Researcher: The target is a Streptomycetaceae amino acid transporter, possibly just one domain: MGACAPLPEVARLFSGYRGAWWIAGGWAVDLRVGHHRRPHSDVDVQLLARELPLLAQHFADRPVTVTDRRTSARHRWDGRTAPEPGRETLSPDGTSVPVELLVGESDGPDWVFHRGRRTRLPLAGLTRRTPGGLPYLTPELVLLFKARDRRPKDEADFRDLAPLLTPAQRAGPHPHPWADRLGPAD

The starting design is a 66-residue minibinder: SEEEERKYAKGIIELFVFFFKERFPSEAGRKAVDESAEELREKLAAAKSFDEFNEALSEVLRRLLQ

Modelled complex:
């Protein structure tokens, strides 16, 4: 165990990106626990709809595919149309494993999660960072999102991550070399 | 800041209620979620740090998902 090969690639892919972004999903669990726990078929990245023009500029020379998660339909992203939240994802072409971009809603300093009641979380609290600055979703949010799933991998992710909500159990830095250099380039 | 952490924790409780009522949609399940949310609100009001709130959240999550 120990290969984190897709994460350095994602860090390079977002090098110079001026919008907010962070690793989510199973890789965020690995980053929090400090080692690669199991195979992941893709890398989930979250970012903000209000910054889609920055994303389009960032990927100007790279095709991006829109995927409808319900139907599996795919088409080329036009660089302007916001993907349907919770249904469509963006995937930049040419990565070693799929990188899925999940576009979220925001309002000023807050991430807006639900369309109806518009639950709000300060953006500043959403993420942790590796020592090298790679942003990933904070453990409590990963656990909440996984609570909806009944898949065996999500149960394993939950089991591995839940003890880390109490800082005393994982006191001290994460000095594991696995993630120390992971972060956005300047 | 402490104010930003409290706002964040309140939002976490709202998301907890939303997701866990979807997971446990029966009348008994929704009631258990509401009771756990009230427990989290009380623990947040008494918490001296975000870490204390996270301990409470971890216990509630373990209890409901075991």
């Amino acid at each position: 165990m120990g290969a984190c090969a897709p994460l350095p690639e994602v860090a390079r892919l977002f090098s110079g990106y001026r919008g907010a972004w962070w690793i989510a999903g199973g890789w965020a669990v690995d980053l929090r626990v400090g080692h690669h726990r199991r195979p992941h078929s893709d890398v989930d990245v979250q970012l903000l709809a209000r910054e889609l023009p920055l994303l389009a500029q960032h990927f100007a020379d790279r095709p991006v595919t829109v995927t409808d998660r319900r139907t599996s339909a795919r088409h080329r992203w036009d660089g302007r149309t916001a993907p349907e939240p919770g249904r469509e994802t963006l995937s930049p072409d040419g990565t070693s494993v799929p990188v899925e971009l999940l576009v979220g809603e925001s309002d000023g300093p807050d991430w807006v999660f639900h369309r109806g009641r518009r639950t709000r979380l300060p953006l500043a609290g959403l993420t942790r960072r590796t020592p090298g600055g790679l942003p990933y979703l904070t453990p409590e949010l990963v656990l909440l999102f996984k609570a909806r799933d009944r898949r065996p991998k999500d149960e394993a992710d939950f089991r591995d991550l839940a003890p880390l909500l109490t800082p005393a159990q994982r006191a001290g830095p994460h000095p594991h070399p696995w993630a120390d250099r992971l972060g956005p380039a300047d | 800041s402490e104010e930003e952490e409290r706002k964040y924790a309140k939002g976490i409780i709202e998301l907890f209620v939303f997701f866990f009522k979807e997971r446990f949609p029966s009348e008994a399940g929704r009631k258990a979620v509401d009771e756990s949310a009230e427990e989290l609100r009380e623990k947040l009001a008494a918490a001296k740090s975000f870490d204390e709130f996270n301990e409470a959240l971890s216990e509630v999550l373990r209890r409901l998902l075991q």

How does it sit?

Modeller: Its first helix lies along target Phe113, Leu121 and Leu144, and its third along Leu143, Phe158 and Leu165. All structures and outcomes here are computed, not measured.

Researcher: Binder Glu14 hydrogen-bonds to target Thr119, Phe18 touches Phe113 and His114, Arg23 contacts Ala147 and Glu155, and Asn54 touches Leu165. Are Glu14 to Thr, Phe18 to Leu, Arg23 to Trp and Asn54 to Val tolerated together?

Modeller: No, predicted affinity falls sharply, and no reliable pose emerges. Losing Arg23's salt bridge may contribute.

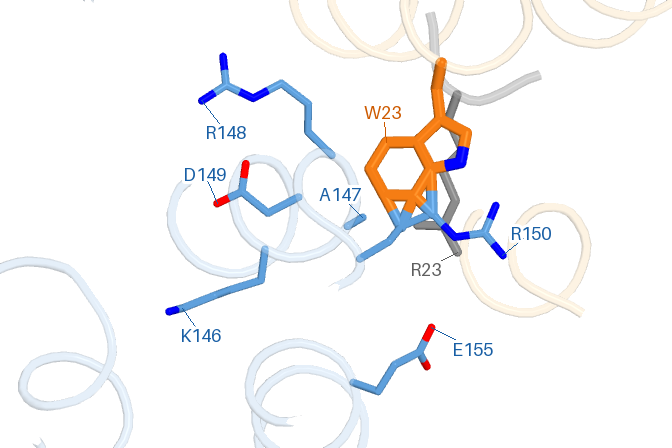
Arg23 to Trp near target Ala147 and Glu155, with the old side chain gray, the new orange and the target blue. The close-ups each come from a single predicted structure, whose polar contacts are dashed; only those that persist from model to model count as bonds in the text.

Researcher: Binder Leu15 rests on target Phe113, Thr119 and Leu121, Ser58 hydrogen-bonds to Ala162's backbone, and Ser26 has no lasting contact. Characterise Leu15 to Ala, Arg23 to Gln, Ser26 to Gly and Ser58 to Asp.

Modeller: Very unfavourable in the prediction, with uncertain placement. Alanine may underfill a hydrophobic patch, though no change is isolated.

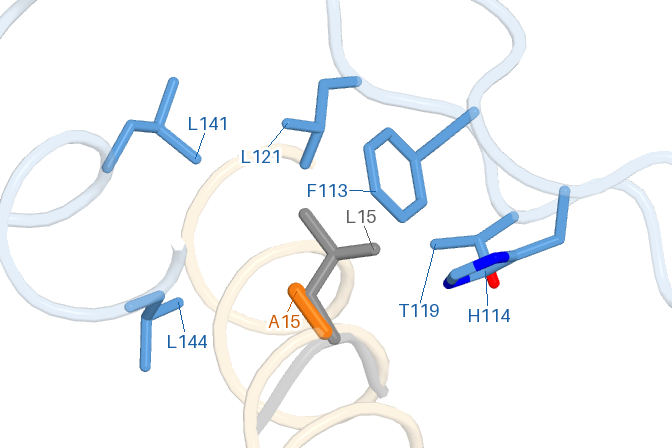
Leu15 to Ala, overlaid on the earlier pose, near target Phe113 and Leu121.

Researcher: How does binding shift with only Asn54 to Val, beside target Leu165?

Modeller: Downward, as modelled. Without a dependable pose, the cause is unclear.

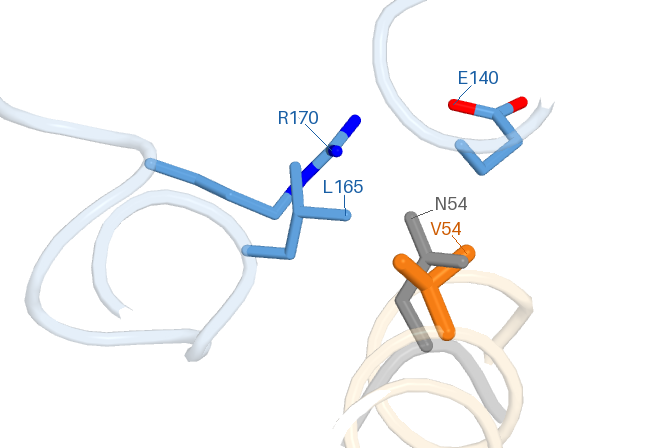
Asn54 to Val near target Glu140 and Leu165.

Researcher: Binder Phe50 lies against target Glu140. Does Phe50 to Tyr raise, lower or preserve binding?

Modeller: It greatly lowers predicted binding, and the pose is unresolved. Binder Tyr8 already hydrogen-bonds to Glu140, so a second hydroxyl might compete.

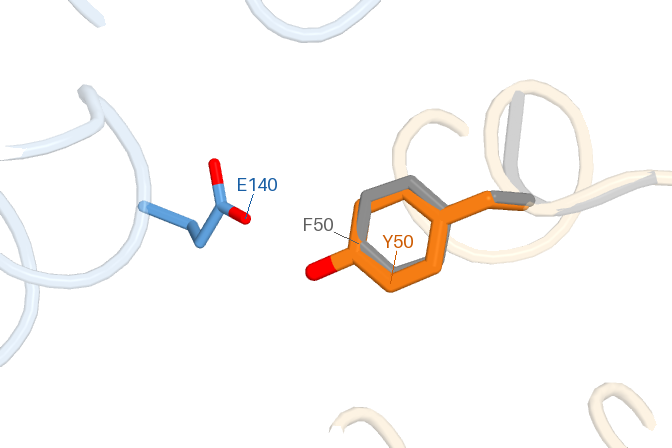
Phe50 to Tyr, overlaid on the earlier pose, beside target Glu140.

Researcher: Binder Phe20 touches target Ala147. Is Phe20 to Tyr tolerated?

Modeller: No, computed affinity drops, with no trustworthy pose. A larger, more polar ring may fit this nonpolar spot poorly.

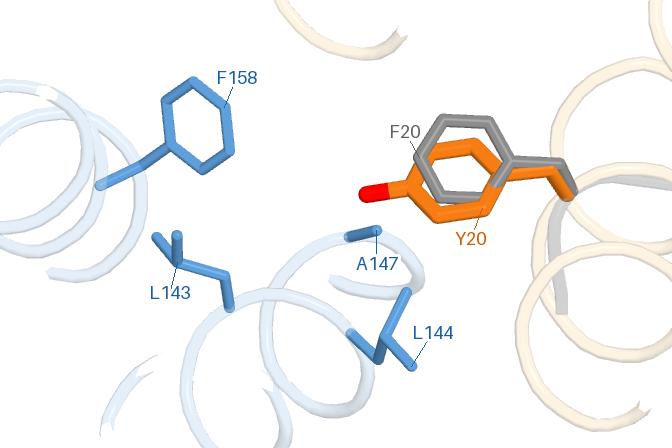
Phe20 to Tyr, overlaid on the earlier pose, near target Leu144 and Ala147.

Researcher: Binder Tyr8 covers target Leu121, Pro122 and Gly125, Glu22 pairs with Arg148, and Glu55 touches Thr166. Characterise Tyr8 to Asp, Phe18 to Val, Glu22 to Lys and Glu55 to Gln.

Modeller: Predicted binding suffers badly, and docking is uncertain. Removing Tyr8's ring and placing lysine near Arg148 are both plausible causes.

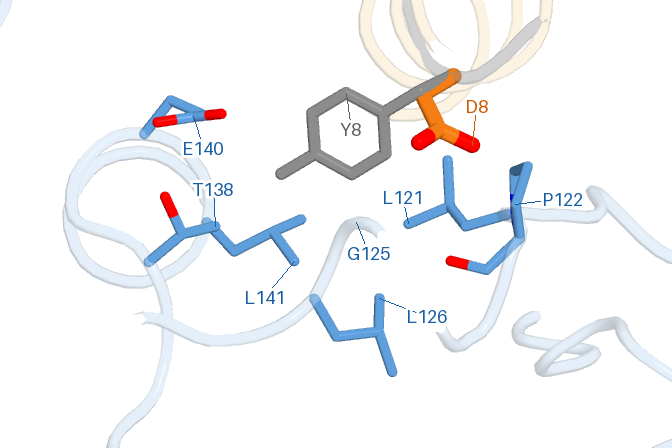
Tyr8 to Asp, overlaid on the earlier pose, near target Leu121 and Pro122.

Researcher: Binder Lys7 forms a salt bridge with target Asp110 and touches Pro122. How does Lys7 to Arg shift binding?

Modeller: Upward in the prediction, making this the working design. Both contacts persist, and binder Glu22 gains a salt bridge to target Arg115. Arginine's broader charged group may engage aspartate better.

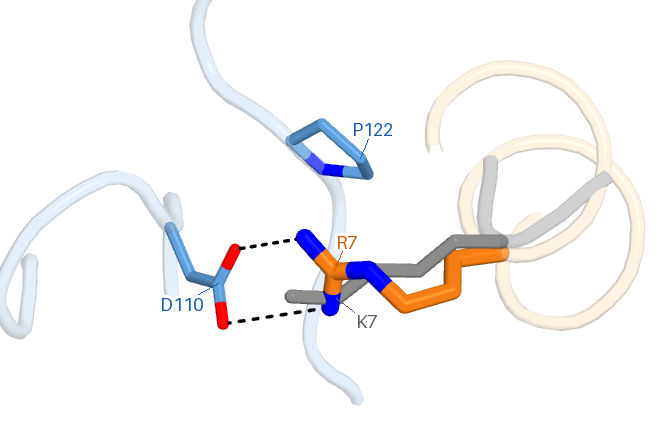
Lys7 to Arg beside target Asp110 and Pro122.

Researcher: Binder Tyr8 and Phe50 still meet target Glu140, Phe18 now touches Phe113 and Arg115, and Asn54 touches Leu165. Do Tyr8 to Phe, Phe18 to Glu, Phe50 to Tyr and Asn54 to Val raise, lower or preserve binding?

Modeller: They raise predicted binding, and all four enter the working design. Phe8 leaves Glu140 and adds target Leu126, Thr138 and Leu141. Glu18 hydrogen-bonds to Thr119, Tyr50 hydrogen-bonds to Glu140, and Val54 touches Glu140 and Leu165.

Tyr50 and Val54 each fared worse alone, so context seems to matter. Removing Tyr8's hydroxyl may free Glu140 for Tyr50, but no single change can take the credit.

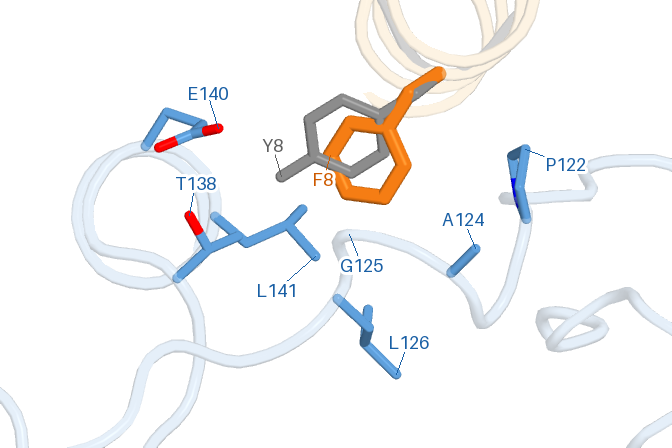
Tyr8 to Phe near target Leu126, Thr138 and Glu140.

Researcher: Binder Gly11 grazes target Thr119 to Leu121, Phe16 touches Leu144, Glu18 bonds to Thr119, and Phe19 contacts Phe113, Leu144, Phe145 and Arg148. Are Gly11 to His, Phe16 to Tyr, Glu18 to Tyr and Phe19 to Gln tolerated?

Modeller: No, much of the predicted affinity is lost, and the binder sits differently. His11 and Tyr16 make no stable contact, while Tyr18 hydrogen-bonds to target Leu164's backbone and Gln19 to Thr138. Added bulk and polarity probably disrupt the original hydrophobic fit.

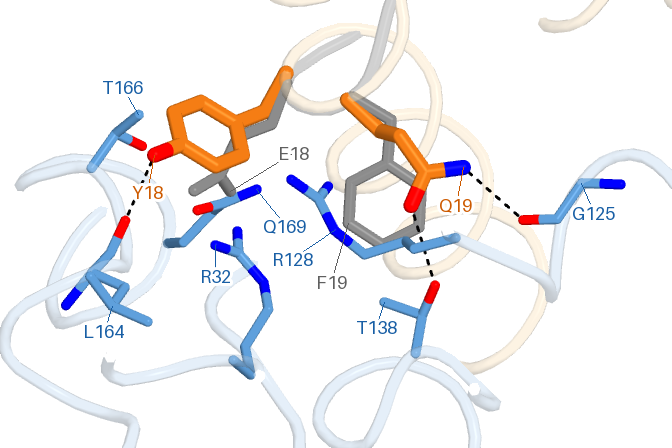
Phe19 to Gln and Glu18 to Tyr, with the old binder overlaid on the new pose, near target Thr138 and Leu164.

Researcher: Binder Ile12 only brushes target Leu121, Glu140, Leu141 and Leu144. Characterise Ile12 to Val.

Modeller: Unfavourable, as computed. Valine still brushes the leucines. Binder Glu18 gains target Arg115, but Leu61 loses Ala147 and Leu65 loses Arg150. Isoleucine's extra carbon may help position the helices.

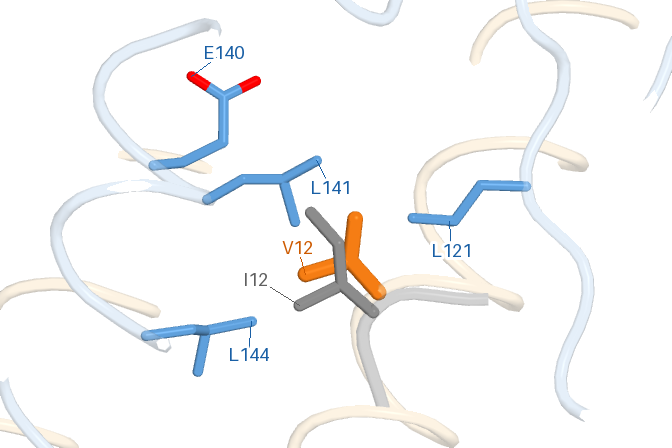
Ile12 to Val near target Leu121, Leu141 and Leu144.

Researcher: Binder Phe8 nestles among target Leu121, Pro122, Leu126 and Leu141. How does Phe8 to Asp shift binding?

Modeller: Steeply downward in the prediction, with no convincing pose. This largely nonpolar pocket accommodates either aromatic ring tried, and probably penalises a small, charged group.

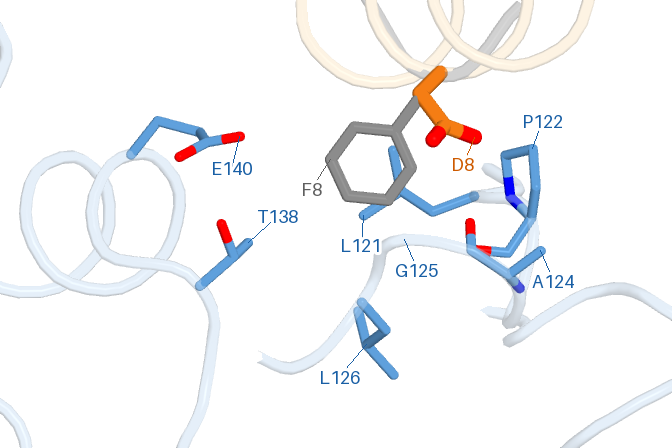
Phe8 to Asp, overlaid on the earlier pose, near target Leu121 and Leu126.

Researcher: Binder Phe19 contacts target Phe113, Leu144, Phe145 and Arg148. Does Phe19 to Leu raise, lower or preserve binding?

Modeller: It raises modelled binding and joins the working design. Leucine keeps all but Phe113, and binder Leu15 reaches Phe145, although Ser58's hydrogen bond and some packing elsewhere disappear. A smaller hydrophobic side chain may let the helix settle better.

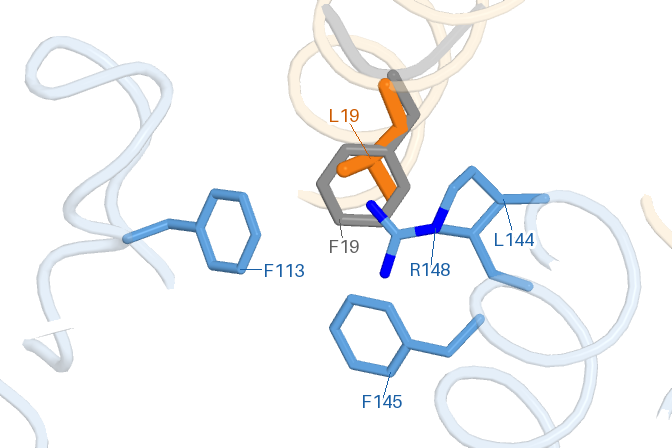
Phe19 to Leu near target Phe113, Leu144 and Phe145.

Researcher: Binder Leu15 touches target Phe113, Thr119, Leu144 and Phe145, Asp51 meets Arg170, Val54 touches Glu140 and Leu165, and Leu57 skims Glu140. Are Leu15 to Phe, Asp51 to Val, Val54 to Asp and Leu57 to Ile tolerated?

Modeller: No, expected affinity plunges, and the pose is doubtful. Phe15 could crowd its site, or Asp54 could repel Glu140.

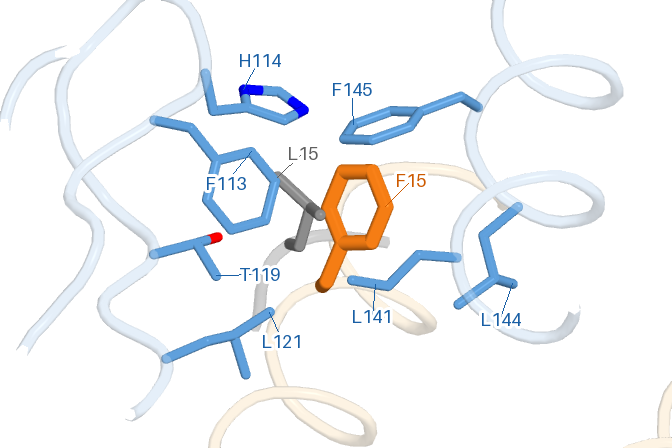
Leu15 to Phe near target Phe113, Leu144 and Phe145.

Researcher: Binder Phe20 now touches target Leu144, Ala147 and Arg148. Characterise Phe20 to Met.

Modeller: Favourable: predicted binding improves, and the working design takes it. Methionine keeps Ala147 and Arg148. Binder Glu22 pairs with Arg148, and Ser58 and Arg62 regain Ala162. A flexible, nonpolar chain may fit better than either ring.

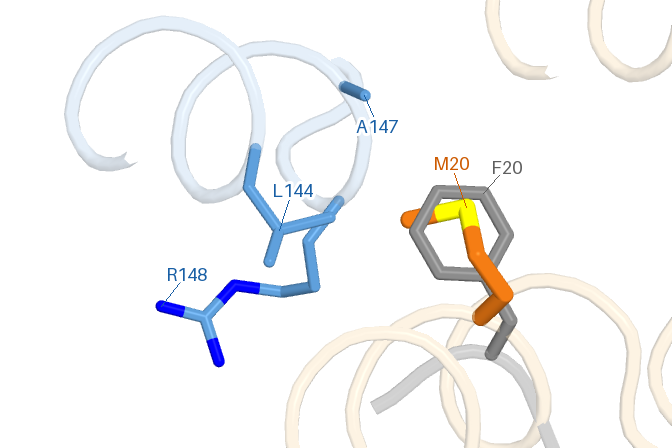
Phe20 to Met near target Ala147 and Arg148.

Researcher: Binder Leu15 and Leu19 share target Leu144, Tyr50 bonds to Glu140, and Leu65 touches Ala147 and Phe158. How does binding shift with Leu15 to Tyr, Leu19 to Phe, Tyr50 to Arg and Leu65 to Ile?

Modeller: Far downward, as predicted, with no settled pose. Two added rings may crowd the first helix's contact face, though the other changes could contribute.

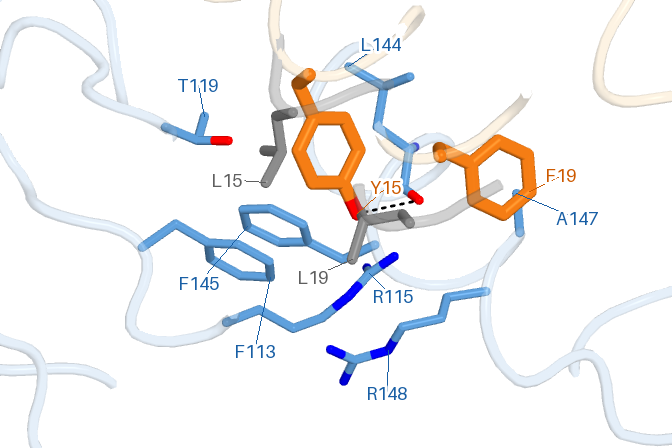
Leu15 to Tyr and Leu19 to Phe near target Phe113, Leu144 and Phe145.

Researcher: Which design is best overall?

Modeller: The working design, with a confidently modelled interface and far better predicted binding than the start: SEEEERRFAKGIIELFVELMKERFPSEAGRKAVDESAEELREKLAAAKSYDEFVEALSEVLRRLLQ

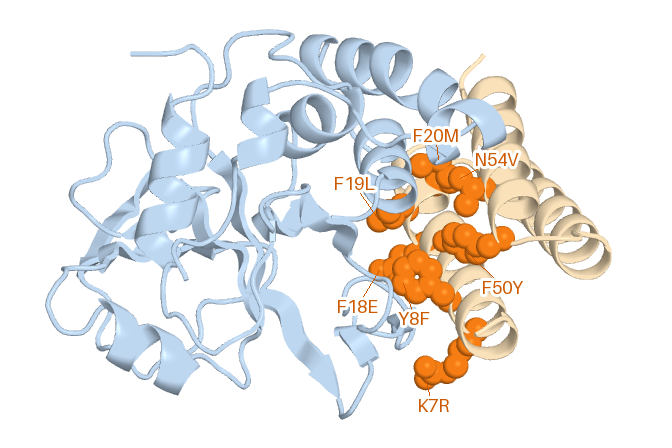
The final complex, with the target pale blue, the binder pale orange and changed side chains as orange spheres.

Researcher: What does this target want from a binder?

Modeller: The predictions favor a hydrophobic face of well-sized side chains: binder Phe8 against target Leu121 and Leu126, Leu15 and Leu19 around Leu144, and Met20 on Ala147, supported by Ile12. Binder Leu61 and Leu65 cover target Phe158.

Around that face they favor complementary polar partners: binder Arg7 for target Asp110, Glu22 for Arg115 and Arg148, and Asp51 for Arg170. Tyr50 suits Glu140 in the company of Phe8, Glu18 and Val54.

They disfavor aspartate at binder position 8, valine at 12 and aromatic rings at 19 and 20. Every replacement of Leu15 also fared poorly, though always alongside other changes.